The target is a LysR family transcriptional regulator from Gammaproteobacteria, possibly a single domain of it: MKLNELLAFVTVVETGNITLAAERLNRVQSSISHRIRSLESSLDATLLDRKNDGCIPTEQGKILYEYALKMLNLADDCKHNITFQKDAD

The starting binder is a nanobody: QVQLQESGGGLVQAGGSLRLSCAASGTDISFNGMGWYRQAPGKERELVASILGDSLIRYADSVKGRFTISRDNAKNTVYLQMNSLKPEDTAVYYCAVGLSYLEYRRGEYDYWGQGTQVTVSS

In silico complex, binder last:
Amino acid sequence: MKLNELLAFVTVVETGNITLAAERLNRVQSSISHRIRSLESSLDATLLDRKNDGCIPTEQGKILYEYALKMLNLADDCKHNITFQKDAD
Amino acid sequence: QVQLQESGGGLVQAGGSLRLSCAASGTDISFNGMGWYRQAPGKERELVASILGDSLIRYADSVKGRFTISRDNAKNTVYLQMNSLKPEDTAVYYCAVGLSYLEYRRGEYDYWGQGTQVTVSS
């Protein structure tokens, strides 16, 4: 489970669409799909339901979404505090 | 089209309370970052509170313990409960929404409301 995989997943949930998530992250769609598959494999879970004209999170996906936000935020706080050595936003 | 409509501002005595509401349309706020900002005359706009998901919540130091941000996903609405109000809280309060985690981190929101005036008298 990697931070770039978590960011890809969160972005797909936010946009509802793998193509839009790829555009937002300035990546190709196949890269985003690969990150999602790697994440699902590492967790032994199905995180997205890819039917009905887009992507919605499964129940396992909703659980991961909230944890992924916390993990991404903590990692970004850490990077910020190392770079600037003062209170973060 | 994303549209934000703020309400709940007004005049209140110091020590009083107000509840601001921001109703969103054109987007589902369940997966969007939302924030409250304020701007007093002659000052720069500042973050008051922000929320993303159920658990990423931030407050300005000046309002911690007095203000509470929350959301009701069924009503597609975010709230700011303001308690123990002080004259220094007097400002125009703006609701803002972003579309991603990255916008939440930067505090650079795509959509803004028109603002609601909050005035706290001595």

Numbering runs sequentially along each chain, with no antibody scheme applied. The site is mostly helical. The binder's CDR1 loop meets target V13, P57 and Y65, CDR2 lies along target E66, L69 and N73, and CDR3 reaches target E14, R24, L72, N73, D76 and D77.

Every structure and binding verdict here comes from computation, not experiment. Each mutant is made from, and compared with, the template: the best design so far, replaced only when a mutant beats it.

Binder Y101 packs against and hydrogen-bonds to target L72, N73 and D76, while its backbone bonds to E14. Is Y101G worth pursuing?

Result: No, it is predicted to bind far worse, and no reliable pose emerges. Glycine removes both ring and hydroxyl, probably emptying a key part of the interface and loosening CDR3.

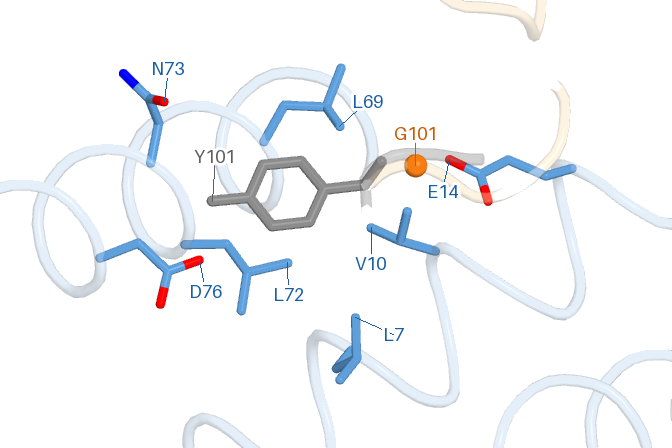
Y101G overlaid on the template pose, with the old side chain gray, the new residue orange, and target residues including L72, N73 and D76 blue. Dashes in these pictures mark polar contacts in a single prediction; the text counts only contacts that most of the models share.

Binder F31 rests on target V13, P57 and Y65, and binder D54 touches target E66, bonding through its backbone despite their like charges. If we swap in F31M and D54R, does the binder hold on any differently?

Result: Yes, its predicted hold weakens, and its placement becomes uncertain. Arginine might seem to suit E66, but its bulk or the loss of the aromatic ring may outweigh that attraction.

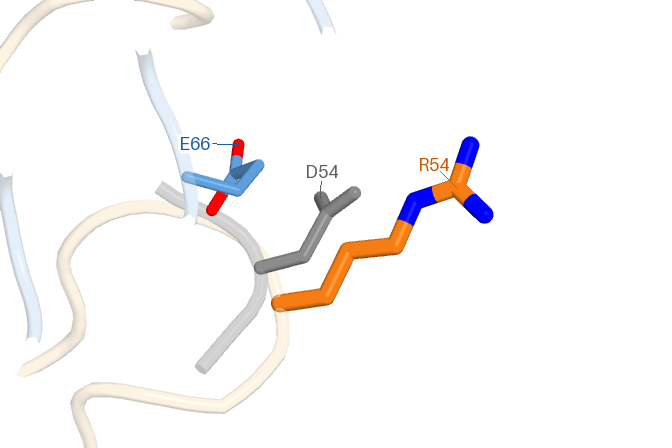
D54R overlaid on the template pose beside target E66.

Is F31Y alone, at the binder ring covering target V13, P57 and Y65, predicted to improve on the template?

Result: Yes, it is a predicted improvement, and F31Y is carried forward. Tyrosine covers the same three residues, so a ring seems to suit this largely nonpolar patch, though the contacts do not explain the gain.

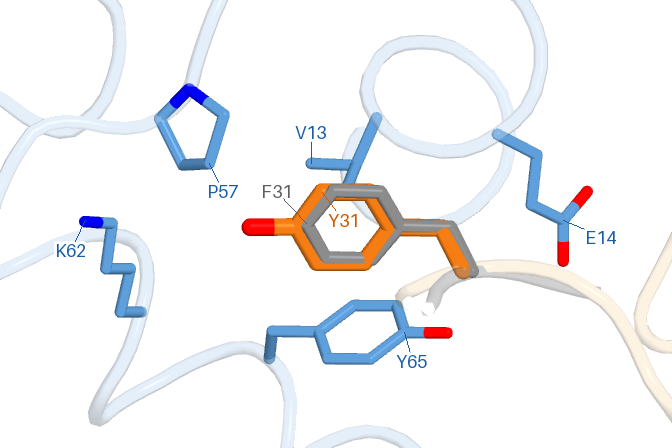
F31Y with target V13, P57 and Y65.

Binder D54 and S55 both hydrogen-bond to target E66, and S55 also leans on target K70. Is binding better after D54W and S55F, or not?

Result: Not better. Predicted binding is far worse, with no dependable pose. Two large rings may crowd this turn, and phenylalanine lacks serine's bonding hydroxyl.

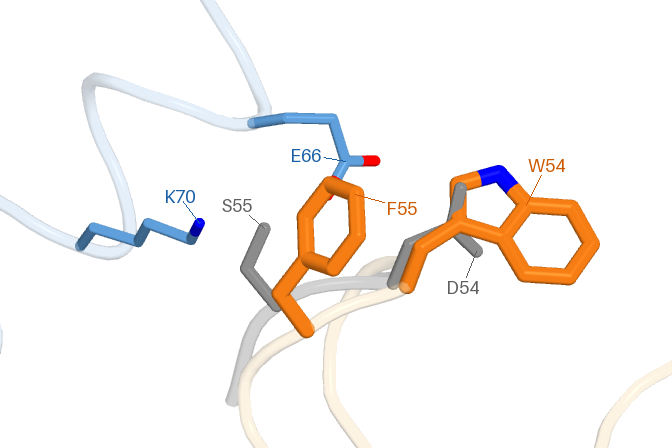
D54W and S55F with target E66 and K70.

Binder G53 grazes target Y65, E66 and L69, while binder R58 now only brushes target N73. How do G53F and R58P alter the interaction?

Result: The modelled interaction is greatly diminished, and the binder cannot be placed reliably. Phenylalanine may not fit where glycine sits, or proline may distort the backbone.

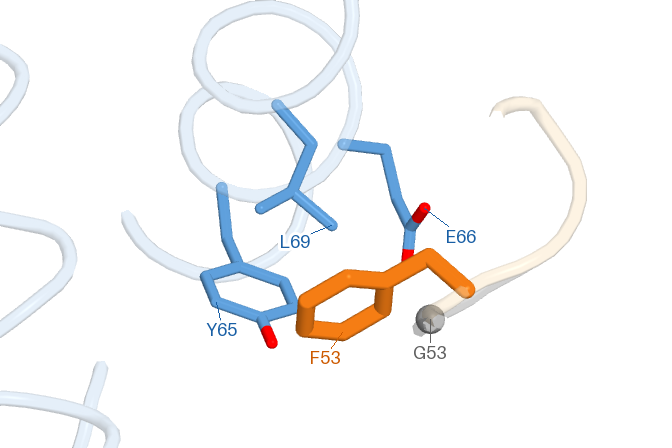
G53F overlaid on the template pose near target Y65, E66 and L69.

Binder Y101 hydrogen-bonds to the acidic target D76 and packs against L72 and N73. If Y101K were adopted, would it be worth keeping?

Result: No, predicted binding declines sharply, leaving no trustworthy contacts. Lysine offers a complementary charge, but a flexible chain apparently cannot replace the ring and its hydroxyl.

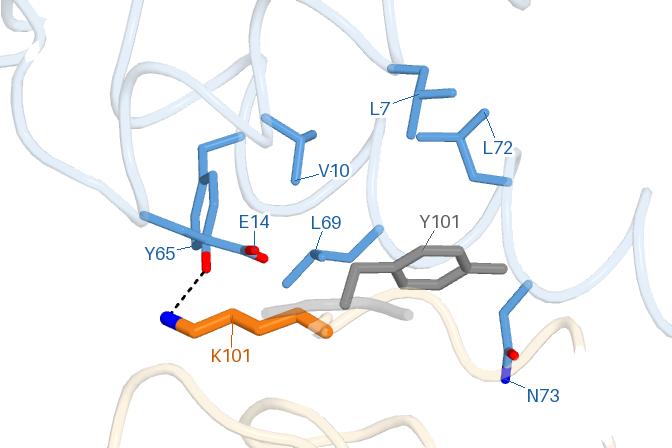
Y101K with target E14, L69, L72 and N73.

Binder L52 sits against target L69. Is L52I worth pursuing?

Result: No, on this template it is predicted to bind far worse, without a settled pose. Isoleucine branches closer to the backbone and may fit the loop differently, but the contacts do not account for so large a loss.

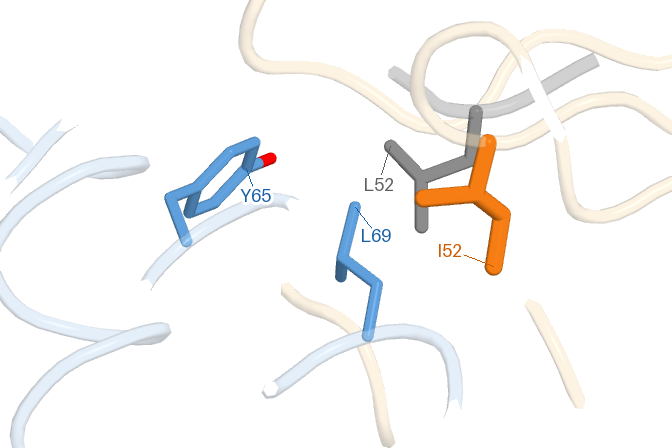
L52I with target Y65 and L69.

Binder L56 lies on target L69 and N73, and binder Y101 on target L72, N73 and D76. If we swap in L56Y and Y101H, does the hold change?

Result: Yes, the predicted hold is much weaker and the pose uncertain. Histidine may fall short of tyrosine's bonding partners, or position 56 may lack room for a ring.

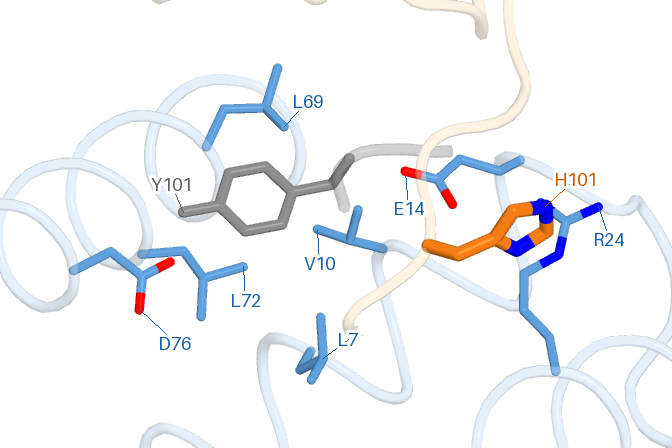
Y101H overlaid on the template pose near target E14, L72 and D76.

Binder L56 and Y101 both touch target N73, and the backbone of binder L99 bonds to target R24. Would L56F, L99V and Y101E together improve on the template?

Result: No, they are a large predicted step backward, with no convincing pose. Glutamate near target E14 and D76 could be repelled, although no single substitution can be blamed.

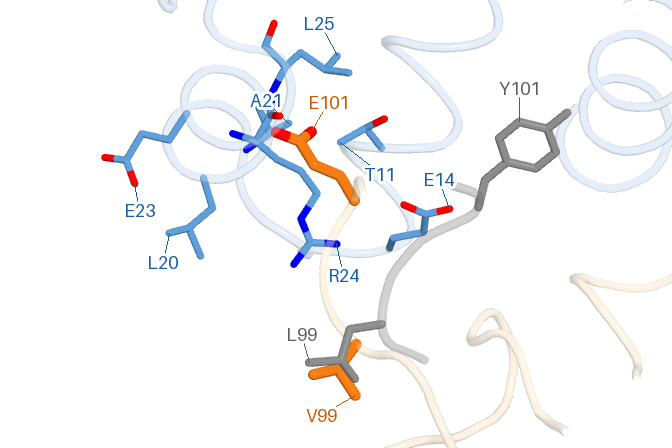
Y101E and L99V overlaid on the template pose near target E14, R24 and L25.

Binder L56 packs against target L69 and N73, while binder Y101 hydrogen-bonds to target D76 and the backbone of L72 and N73. Is binding better after L56Y and Y101F?

Result: No, it is computed to be far worse, and the placement is unreliable. Phenylalanine keeps the ring but loses the hydroxyl, which suggests those bonds matter, though L56Y could also be responsible.

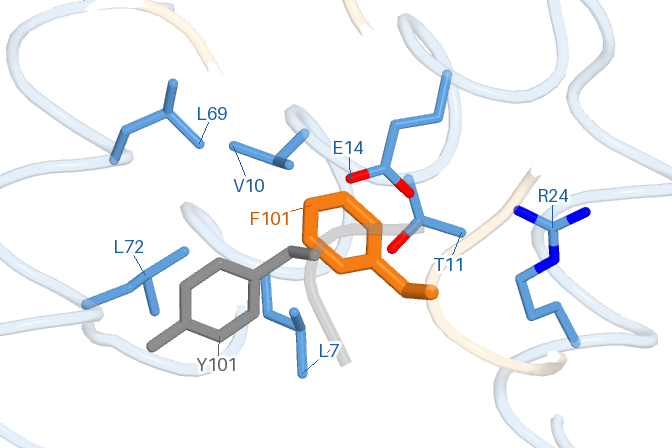
Y101F overlaid on the template pose near target E14, L69 and L72.

Binder G53 skims target Y65, E66 and L69, and binder S55 bonds to target E66 and touches K70. What do G53A and S55T do to the interaction?

Result: The predicted interaction is much diminished, with no credible pose. Each adds only a methyl group, so the turn may be tightly confined or need a backbone shape that favors glycine.

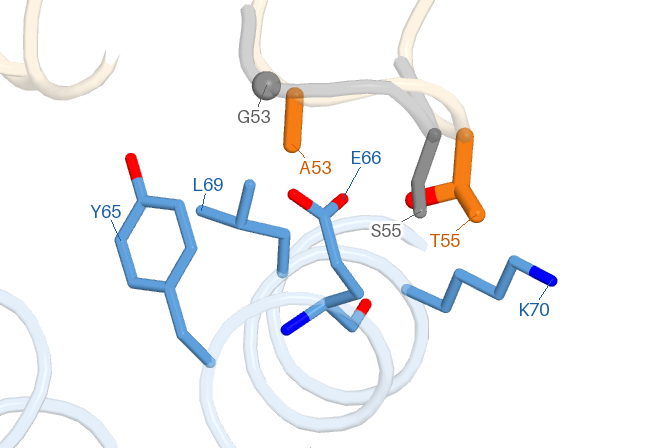
G53A and S55T overlaid on the template pose near target Y65, E66, L69 and K70.

Binder L56 rests on target L69 and N73, flanked by light contacts from binder G53 and R58. Would G53Q, L56F and R58N be worth keeping?

Result: No, predicted binding falls steeply, and the pose is unresolved. Added bulk at 53 or 56 may keep CDR2 off the helix, but the three effects cannot be separated.

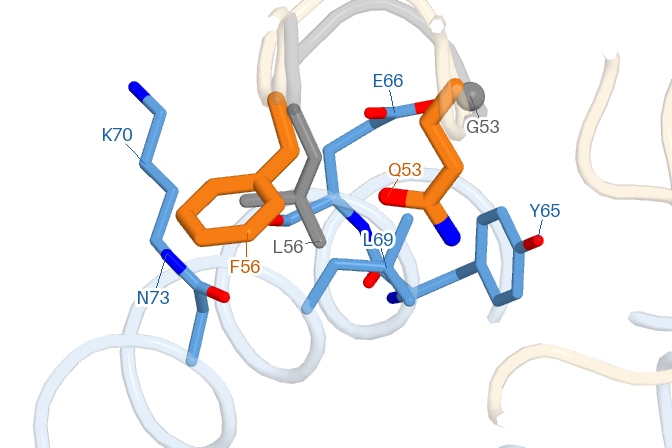
G53Q and L56F overlaid on the template pose near target E66, L69 and N73.

Binder N32 has no steady target contact, L52 touches target L69, and D54 sits against the like-charged target E66. Are N32R, L52I and D54S together an improvement on the template?

Result: Yes, an improvement is predicted, and all three are carried forward. Binder S54 keeps the backbone bond to E66 and adds a side-chain bond, I52 packs against L69, and R32 has no steady partner. Binder Y101 also gains contact with L69, while S55 loses its bonds to E66. Relief of charge repulsion is a plausible cause, though not isolated. L52I fares badly alone, so its effect appears to depend on the accompanying substitutions.

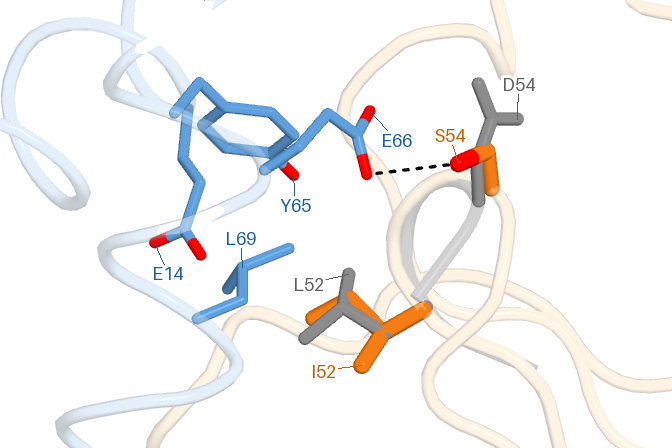
L52I and D54S with target Y65, E66 and L69.

Binder G98, in CDR3, makes no lasting contact with the target. Is binding better after G98A, or not?

Result: Better, by prediction, and G98A joins the template. Alanine makes no lasting contact either, but binder R32 now bonds to the backbone of target E14, and binder L56 reaches target K70. The methyl may steady CDR3 and so help seat the other loops.

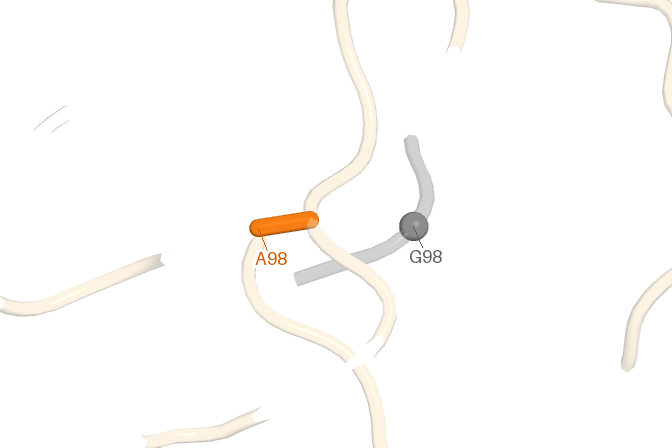
G98A, with no target residue near enough to be drawn.

Binder S30 brushes target Y65, and binder Y31 covers target V13, P57 and Y65. How do S30M and Y31W alter the interaction?

Result: The modelled interaction is enhanced, and both enter the template. M30 still only grazes Y65, and W31 covers the same patch. The broader ring may fill it better, though methionine could contribute.

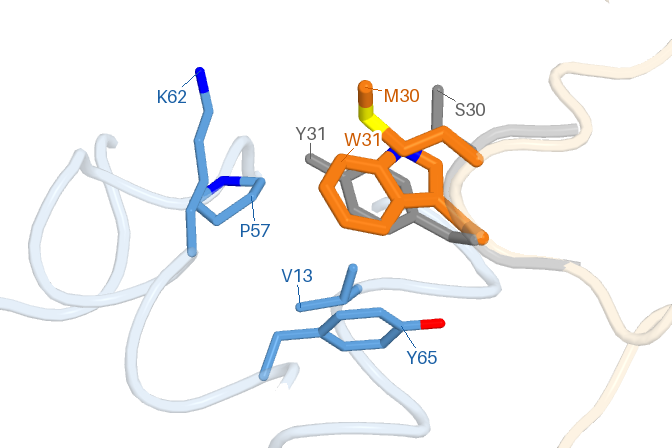
S30M and Y31W with target V13, P57, K62 and Y65.

Binder M30 grazes target Y65, I52 meets target L69, and R58 now forms a salt bridge with target D77. If M30L, I52M and R58P were adopted, would they be worth keeping?

Result: No, predicted binding declines greatly, and the pose shifts. Binder L30 has no steady contact, M52 moves to target N73, P58 lands on target H80 and F84, and L56 leaves target K70. Losing the salt bridge and the packing of position 52 on L69 may let the binder slide along the helix.

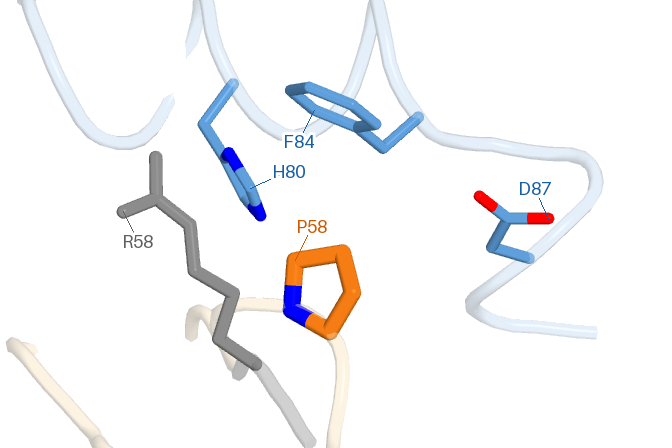
R58P with target H80, F84 and D87, the old binder overlaid on the new pose.

Binder L56 packs against target L69, K70 and N73. Is L56P worth pursuing?

Result: No, it is predicted to bind worse. Proline touches the same three residues, so the contacts leave the loss unexplained; it may pack less fully or strain the loop.

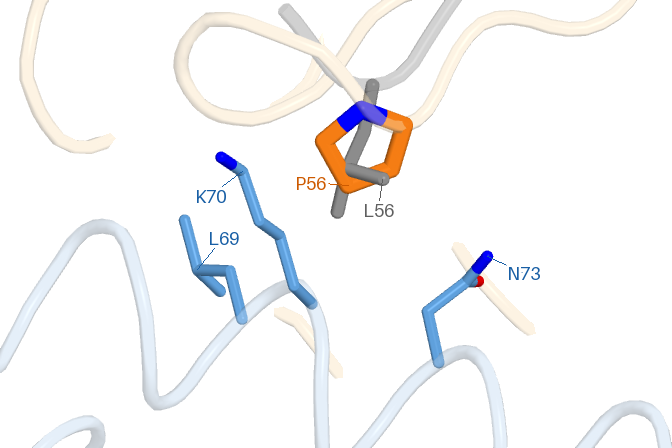
L56P with target L69, K70 and N73.

The best design carries S30M, F31W, N32R, L52I, D54S and G98A. It has a confidently modelled interface and is predicted to bind far better than the start: QVQLQESGGGLVQAGGSLRLSCAASGTDIMWRGMGWYRQAPGKERELVASIIGSSLIRYADSVKGRFTISRDNAKNTVYLQMNSLKPEDTAVYYCAVALSYLEYRRGEYDYWGQGTQVTVSS

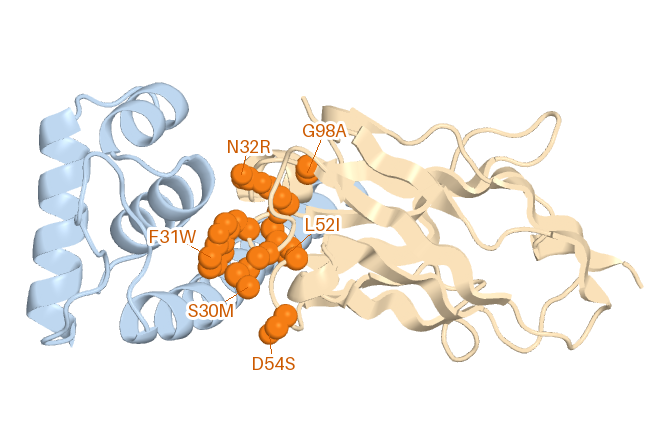
The final complex, with the target pale blue, the binder pale orange, and side chains that differ from the start as orange spheres.

What does this target want from a binder?

The predictions favor tyrosine at binder 101, packing against target L69, L72 and N73 and hydrogen-bonding to D76 and the helix backbone. They favor a large aromatic at 31 over target V13, P57 and Y65, and aliphatic side chains around target L69: leucine at 56 and, in the final setting, isoleucine at 52. A small, neutral hydrogen-bonding residue at 54 appears to suit target E66, while alanine at 98 seems to help indirectly. In the final model, binder R58 and R105 form salt bridges with target D77, R32 bonds to the backbone of target E14, and L102 rests on target L7.

The predictions disfavor every mutant that replaces Y101, enlarges G53 or S55, puts a bulky residue at 54 or an aromatic at 56, or introduces proline at 56 or 58. Many of these substitutions appear only in combination, so their individual costs remain uncertain.